Where does a binder find its footing on a surface that is mostly loops, proline and methionine? Start with a cysteine on a helix at the edge of the site. It belongs to a CSACH stretch, the type of motif that holds haem in c-type cytochromes. The protein is PQQ-dependent glucose dehydrogenase, possibly only one domain of it, and the binder is a nanobody.

Target sequence: MLKYLPIAALSLFAAALTAAPASAQDAAAGAKLYASNCSACHGPDRAGMPGTFPALTDVNKRLDPKQIKEKIQKGGGLMPPFGQLSQKDVEDIAAFLKQ

Starting nanobody: QVQLQESGGGLVQAGGSLRLSCAASEHSSSIVIKGWFRQAPGKEREFVAAIKASDGSTYYADSVKGRFTISRDNAKRTQYLQMSSLKPEDTAVYYCAAFAIYYSSGYSGMPAYWGQGTQVTVSS

This is the structural model for those sequences.
């Protein structure tokens, strides 16, 4: 049995048990980010203010996820760009808005 | 914490003019939008005009385009709404507003700051 030299194989098992994988999308985190970054204009109920701050209750029917992320990052018209939000933050907000 | 104070409201006859002022208690480079909103009795608050801090571009509700002008004087920390050709339908409480973006490690937010409102009444 020539297999007793690699003690390094035991260290690989310990690393696999330390953490659950982070979600690429987290709608609960998105809800918190929405409340702090978006609700002043779009409302806590996502109802907006018609004519200027559009409702976001049906945004997933009007925009796909890529378009939602681009709108947040680049803004448009009166909406300022949120370029300081990370890609993860923007994905989490988009996940919240799909609900 | 930015505090906003409106002035210049009052009673005016149709076709007249008023200039509203909104003074800020402090300068804040975090303010990204300055604006005016109004609320008539029994109606929801509505947008009137805004100016973007970044480039000074202006935006108006269709009902006020060509009659109202938003402007600012950053040295005085003051924004203005020049209202001309006033109609009875313009009767409302007018609110100035400022929208900020704050971002740091562990926090991101866009709070809004509102003034107390000033009454504008346009008689026929």
């Amino acid at each position: 049995m020539l297999k007793y030299l690699p003690i390094a194989a035991l260290s690989l098992f310990a690393a696999a048990l330390t953490a659950a994988p982070a979600s690429a999308q987290d709608a609960a985190a998105g809800a918190k980010l929405y409340a702090s970054n978006c609700s002043a204009c779009h409302g806590p109920d996502r109802a907006g203010m018609p004519g200027t701050f559009p409702a976001l209750t049906d945004v997933n029917k009007r925009l796909d996820p890529k378009q939602i992320k681009e709108k947040i990052q680049k803004g448009g018209g009166l909406m300022p760009p949120f370029g300081q939000l990370s890609q993860k933050d923007v994905e989490d907000i988009a996940a919240f808005l799909k609900q | 914490q930015v505090q906003l104070q409106e002035s210049g409201g009052g009673l005016v006859q149709a076709g007249g003019s008023l200039r509203l002022s909104c003074a800020a208690s402090e300068h804040s480079s975090s303010i990204v939008i300055k604006g005016w909103f109004r609320q008539a009795p029994g109606k929801e608050r509505e947008f009137v005009a805004a100016i973007k801090a970044s480039d000074g571009s202006t935006y108006y509700a269709d009902s006020v385009k060509g009659r109202f002008t938003i402007s600012r004087d950053n040295a005085k920390r003051t924004q203005y709404l020049q209202m001309s050709s006033l109609k009875p339908e313009d009767t409302a409480v007018y609110y100035c507003a400022a929208f900020a973006i704050y971002y740091s490690s562990g926090y991101s937010g866009m709070p809004a700051y509102w003034g107390q409102g000033t009454q504008v009444t346009v008689s026929s």

That cysteine is C41. Around it lie the target's S36, N37 and A40, then loops carrying M49 to F53 and G77 to L85. Much of this is greasy, with polar footholds at N37, Q84 and the backbone of G77. Binder residues are numbered straight along the chain, not by an antibody scheme. Every structure and every verdict on binding here is computed; nothing has been measured.

In the starting model, the binder's F99 covers A40, C41 and F53, K52 hydrogen-bonds to the backbone of G77, and M110 sits against N37, P80 and F82. Each candidate changes the parent, the best design so far.

## Candidate 1: G to V at position 109

Is G to V at position 109, in CDR3, expected to be affinity-enhancing or affinity-reducing?

Result: Expected to be enhancing, so V109 joins the parent. G109's backbone hydrogen bond to the target's N37 disappears, and V109 only grazes S36 and N37. Nearby, the binder's S108 gains a hydrogen bond to Q84 and F47 reaches G51. Perhaps valine, bulkier than glycine, leaves the loop less floppy.

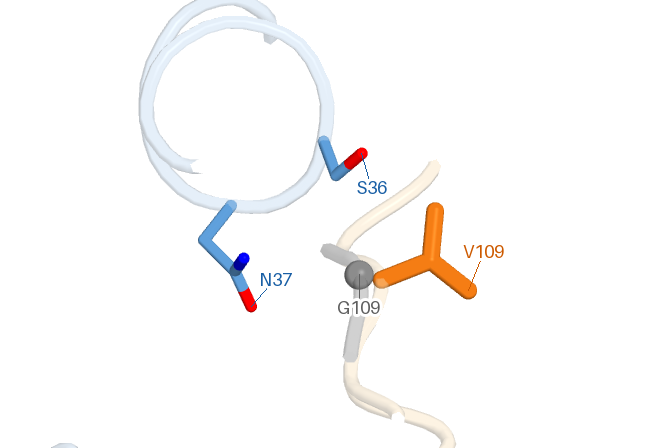
G to V at position 109, with the old side chain gray, the new one orange and target residues S36 and N37 blue. The close-ups each come from a single predicted structure, whose polar contacts are dashed; the text follows the consensus of the predictions, so the two can differ.

## Candidate 2: Y to L at position 103

Choose one label for Y to L at position 103, in CDR3: beneficial, detrimental, or neutral.

Result: Predicted detrimental; Y103 stays. Both side chains rest on the target's Q84, so the contact list alone doesn't explain the drop. One inference is that a flat aromatic ring suits Q84 better than leucine's branched chain.

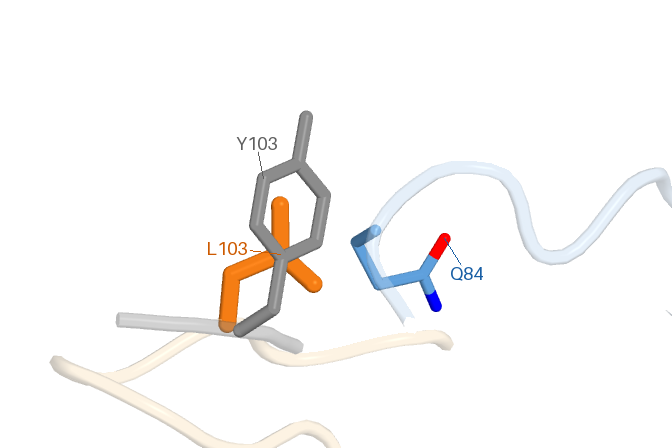
Y to L at position 103, beside target residue Q84.

## Candidate 3: Y to F at position 103

Can you please tell me, is the variant with Y to F at position 103 predicted to be better, worse, or the same as the parent for binding the target?

Result: About the same, by prediction, and the parent is unchanged. F103 keeps the contact with the target's Q84. Phenylalanine is tyrosine without its hydroxyl, so that hydroxyl probably contributes little here.

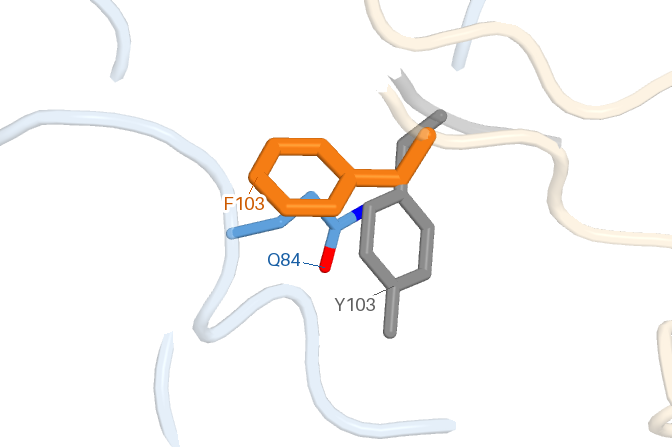
Y to F at position 103, beside target residue Q84.

## Candidate 4: S to G at position 108 and V to I at position 109

Estimate whether these two neighbouring CDR3 mutations together improve, impair, or maintain binding.

Result: Likely impair it, and by a large margin; the parent stands. In the parent, S108 hydrogen-bonds to the target's N37 and Q84, while V109 makes only slight contact. The variant has no reliable modelled placement, so its contacts can't be compared. Glycine has no side chain to offer those polar partners, a plausible cause, though isoleucine's share is unknown.

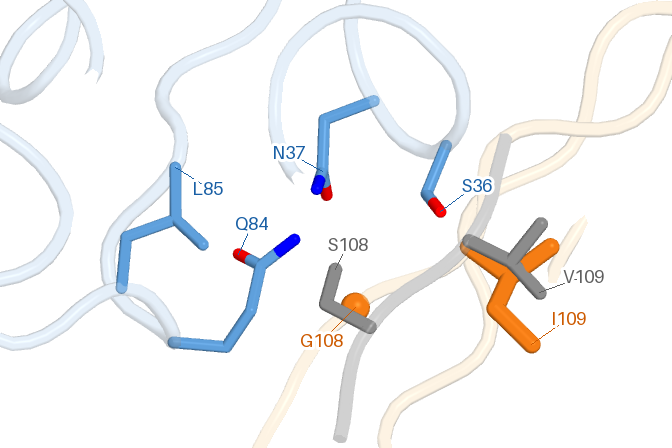
S to G at position 108 and V to I at position 109, near target residues S36, N37, Q84 and L85.

## Candidate 5: I to L at positions 51 and 101

Is the variant with I to L at position 51, in CDR2, and I to L at position 101, in CDR3, predicted to be worse at binding than the parent?

Result: No, it's predicted to be better, and both leucines are carried forward. Residue 51 has no steady target contact before or after. At 101, isoleucine touches the target's P80 and F82, whereas leucine keeps only F82. Fewer contacts don't explain a gain, and the two mutations aren't separated.

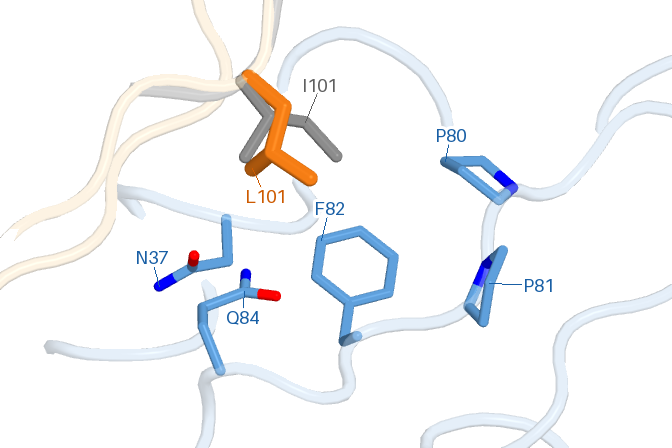
I to L at position 101, near target residues N37, P80, P81, F82 and Q84.

## Candidate 6: F to W at position 99

Explain whether the variant with F to W at position 99, in CDR3, gains or loses affinity for the target compared with the parent.

Result: It is predicted to lose affinity, heavily, so F99 stays. F99 lies against the target's A40, C41 and F53. With tryptophan, the model finds no dependable docking. Tryptophan is larger, so it may not fit this parent's loop as it stands.

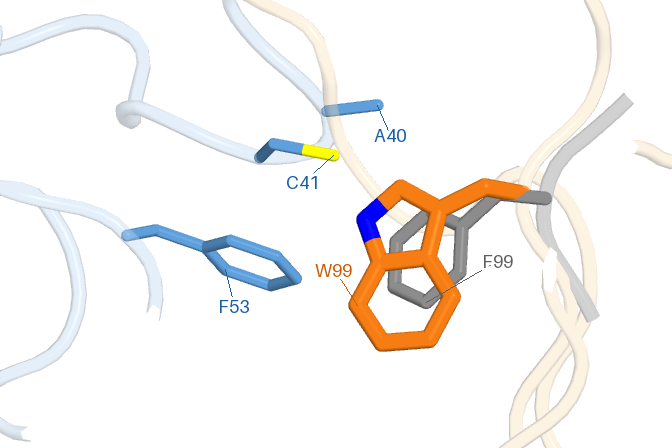
F to W at position 99, laid onto the parent's pose near target residues A40, C41 and F53.

## Candidate 7: Y to S at position 103 and Y to P at position 107

Is this CDR3 pair expected to be affinity-enhancing or affinity-reducing?

Result: Expected to be strongly reducing; neither mutation is kept. S103 still meets the target's Q84, and the binder's S108 adds L85. Residue 107 has no steady contact either way. Serine lacks the aromatic ring that Y103 and F103 share, which may matter, but proline's effect on the loop can't be ruled out.

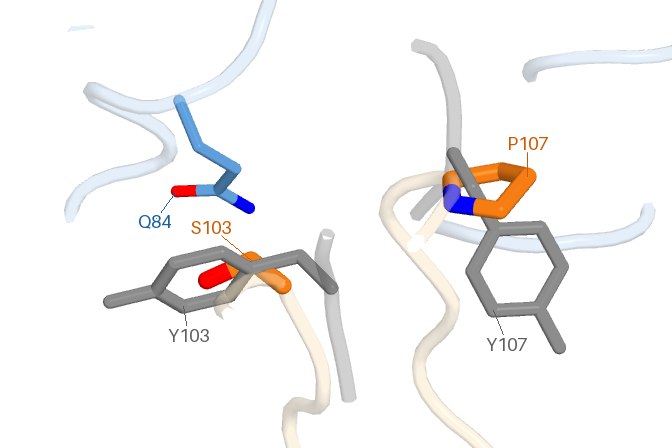
Y to S at position 103 and Y to P at position 107, near target residue Q84.

## Candidate 8: L to F at position 101

Choose one label for L to F at position 101, in CDR3: beneficial, detrimental, or neutral.

Result: Predicted detrimental, by a wide margin, and L101 remains. F101 touches both P80 and F82 on the target, where L101 touches only F82. Elsewhere, the binder's Y59 loses its hydrogen bond to the backbone of G77. The larger ring may crowd its surroundings: more contact isn't always better binding.

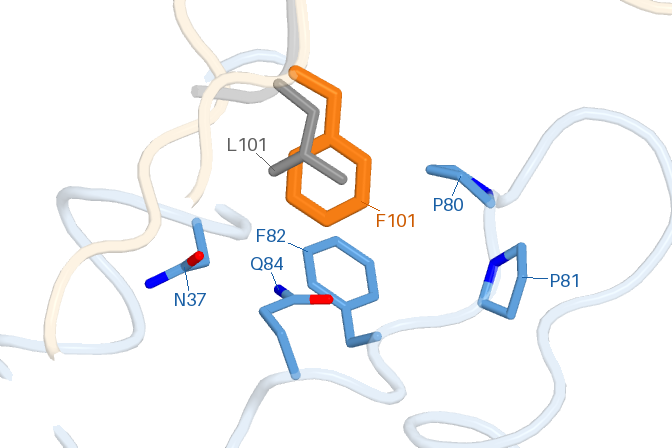
L to F at position 101, near target residues N37, P80, P81, F82 and Q84.

## Candidate 9: S to K at position 108 and M to N at position 110

Can you please tell me, is this CDR3 double variant predicted to be better, worse, or the same as the parent for binding the target?

Result: Far worse, by prediction; the parent is retained. S108 bonds with the target's N37 and Q84. M110 pairs backbone to backbone with S36 and covers N37, P80 and F82. The variant's position on the target is unresolved. Lysine brings bulk and charge, and asparagine puts a polar group where a greasy one sat; either could hurt.

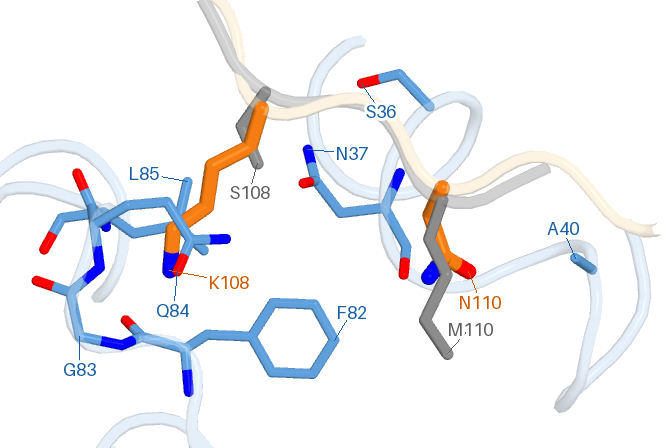
S to K at position 108 and M to N at position 110, laid onto the parent's pose near target residues S36, N37, A40, F82, G83, Q84 and L85.

## Candidate 10: K to Q at position 52

Estimate whether K to Q at position 52, in CDR2, improves, impairs, or maintains binding.

Result: Likely impairs it severely, so K52 stays. Its side chain hydrogen-bonds to the backbone of the target's G77. No trustworthy pose emerges with glutamine. Glutamine is polar too, but shorter and uncharged, so it may not replace that contact.

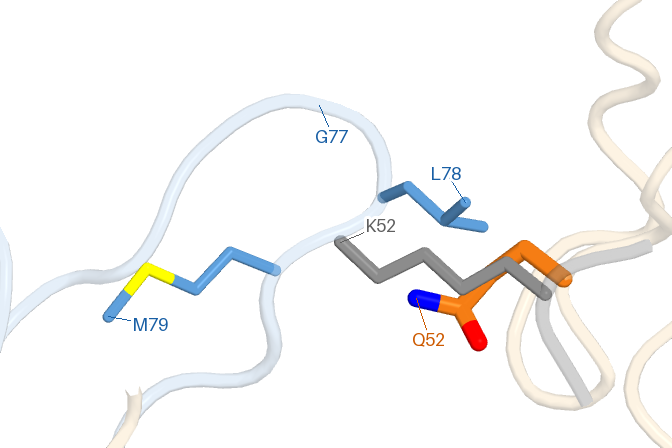
K to Q at position 52, laid onto the parent's pose near target residues G77, L78 and M79.

## Candidate 11: I to A at position 33 and M to V at position 110

Is the variant with I to A at position 33, in CDR1, and M to V at position 110, in CDR3, predicted to be worse at binding than the parent?

Result: Yes, much worse, as modelled, and the parent holds. I33 touches the target's L78; M110 covers N37, P80 and F82. The mutant interface can't be modelled with confidence. Both replacements are smaller, so lost greasy surface is a reasonable suspicion, though the two aren't separated.

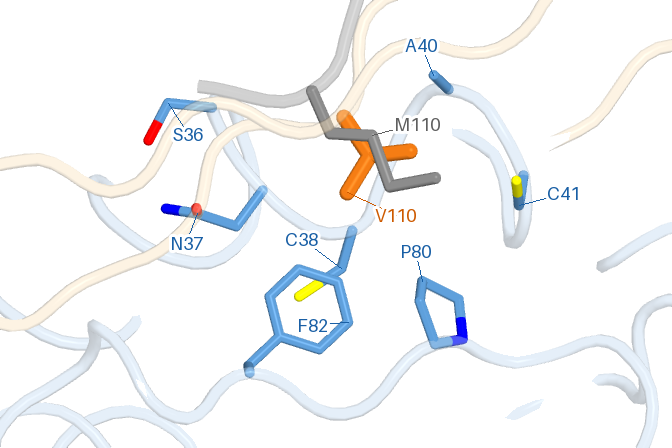
M to V at position 110, laid onto the parent's pose near target residues S36, N37, C38, A40, C41, P80 and F82.

## Candidate 12: F to W at position 99 and P to L at position 111

Explain whether this CDR3 pair gains or loses affinity for the target compared with the parent.

Result: It is predicted to gain affinity, and W99 and L111 enter the parent together. W99 keeps A40, C41 and F53 on the target and adds a side-chain hydrogen bond to the backbone of A40, which phenylalanine can't make. Residue 111 only skims A40 before and after. The binder's V32 gains P80 and I33 gains F53, while Y59 loses its bond to G77. Since tryptophan alone fares badly, the credit goes to the pair; leucine may let the loop accommodate it.

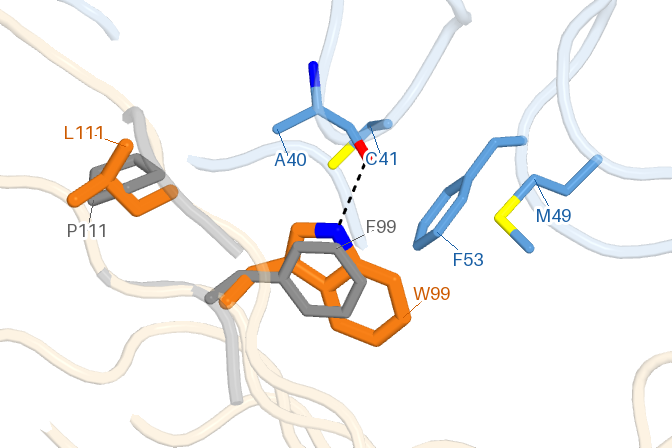
F to W at position 99 and P to L at position 111, near target residues A40, C41, M49 and F53.

## Candidate 13: V to S at position 32 and A to Y at position 112

Is the pairing of V to S at position 32, in CDR1, with A to Y at position 112, in CDR3, expected to be affinity-enhancing or affinity-reducing?

Result: Expected to be strongly reducing; V32 and A112 stay. V32 rests on the target's P80, and A112 lies lightly beside A40. The model gives no firm placement for the variant. Serine is more polar than valine and tyrosine far bulkier than alanine, so either may be at fault.

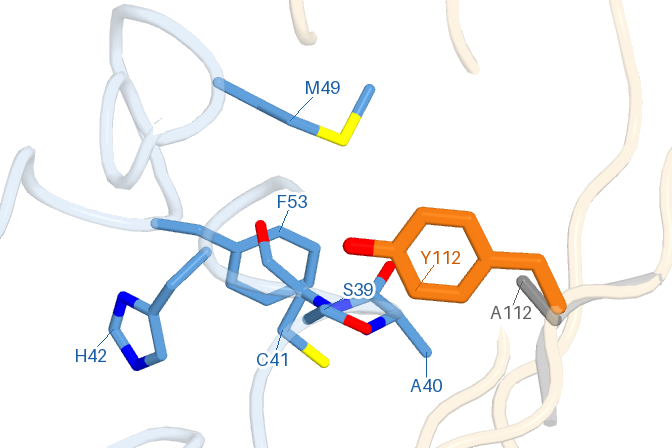
A to Y at position 112, laid onto the parent's pose near target residues S39, A40, C41, H42, M49 and F53.

## Candidate 14: Y to N at position 59 and L to F at position 101

Choose one label for Y to N at position 59, in CDR2, combined with L to F at position 101, in CDR3: beneficial, detrimental, or neutral.

Result: Predicted detrimental, and the parent is unchanged. Y59 covers the target's G77 and L78; N59 makes only faint contact with G51 and L78. F101 still meets F82. W99 gains M49, but V32 loses P80 and S108 loses hydrogen bonds to N37 and Q84. Asparagine's smaller, polar side chain suits L78 less well, a likely part of the cost.

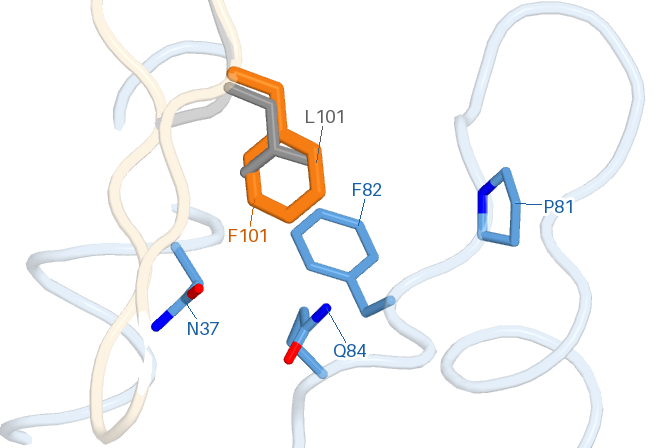
L to F at position 101, near target residues N37, P81, F82 and Q84.

## Candidate 15: W to F at position 99 and S to T at position 108

Can you please tell me, is this CDR3 double variant predicted to be better, worse, or the same as the parent for binding the target?

Result: Far worse, by prediction; W99 and S108 remain. F99 keeps the target's C41 and F53 but loses A40 and the hydrogen bond to its backbone. T108 keeps its backbone bond to N37, but the side-chain bonds to N37 and Q84 go. The lost polar contacts offer a likely reason, without showing which mutation costs more.

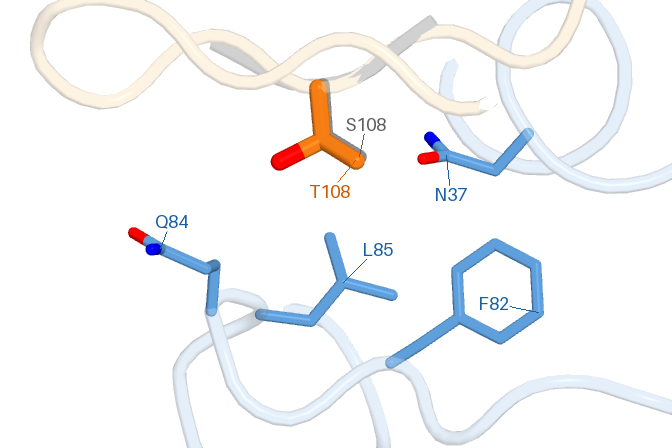
S to T at position 108, near target residues N37, F82, Q84 and L85.

## Candidate 16: Y to W at position 59 and S to G at position 108

Estimate whether Y to W at position 59, in CDR2, with S to G at position 108, in CDR3, improves, impairs, or maintains binding.

Result: Likely impairs it, by a large margin, so the parent stays. Y59 covers the target's G77 and L78, and S108 bonds with N37 and Q84. The variant's docking is too uncertain to read. Glycine again removes a polar side chain, and tryptophan's extra size may add strain.

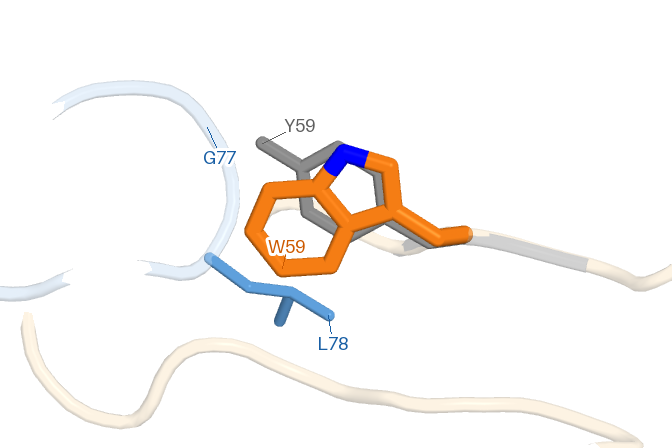
Y to W at position 59, laid onto the parent's pose near target residues G77 and L78.

## Candidate 17: K to F at position 52 and S to N at position 108

Is the variant with K to F at position 52, in CDR2, and S to N at position 108, in CDR3, predicted to be worse at binding than the parent?

Result: Yes, far worse, as modelled; neither mutation is adopted. K52 touches the target's G77 and hydrogen-bonds to its backbone, which a phenylalanine side chain can't do. S108 bonds with N37 and Q84, and asparagine is larger. No credible bound arrangement is available to show which change weighs more.

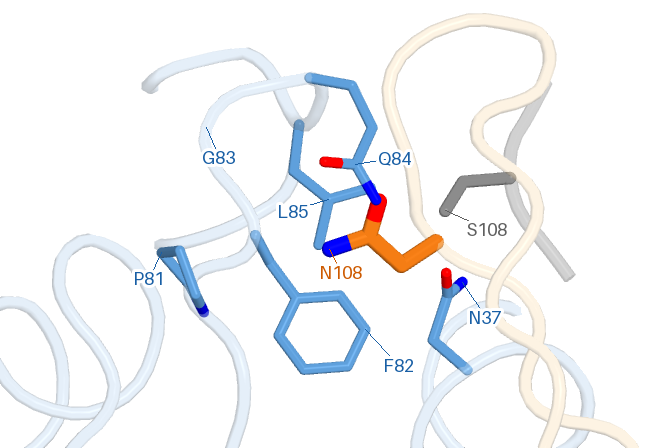
S to N at position 108, laid onto the parent's pose near target residues N37, P81, F82, G83, Q84 and L85.

## The design that stands

The overall best is the parent formed with W99 and L111, which also carries L51, L101 and V109. It is predicted to bind far better than the starting nanobody.

Final nanobody: QVQLQESGGGLVQAGGSLRLSCAASEHSSSIVIKGWFRQAPGKEREFVAALKASDGSTYYADSVKGRFTISRDNAKRTQYLQMSSLKPEDTAVYYCAAWALYYSSGYSVMLAYWGQGTQVTVSS

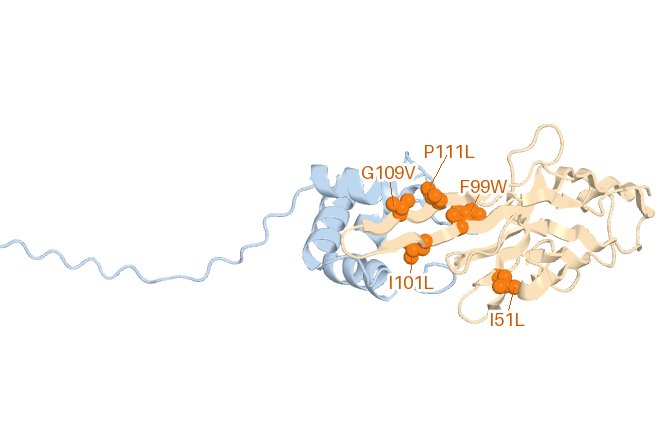
The whole final complex, with the target pale blue, the binder pale orange and the side chains that differ from the start as orange spheres.

## What does this target want from a binder?

The predictions favor a broad aromatic side chain at 99, over A40, C41 and F53. Tryptophan does well there, but only alongside L111 in these candidates. At 103, facing Q84, they favor an aromatic ring, tyrosine or phenylalanine alike; leucine is weaker.

At 52 they favor lysine, which reaches the backbone of G77; glutamine alone is costly. At 101, beside F82, leucine is favored and phenylalanine is best avoided.

Other lessons are less certain. Serine at 108, bonded to N37 and Q84, outranks every replacement, but each was tried with a second mutation. The same caution applies to keeping Y59 over G77 and L78, M110 over P80 and F82, greasy residues at 32 and 33, and small A112 near A40. Valine at 109 is favored over glycine, while isoleucine there was never tested alone.

So match grease with grease, keep the few polar anchors, and be wary of adding bulk to CDR3 without checking its neighbours.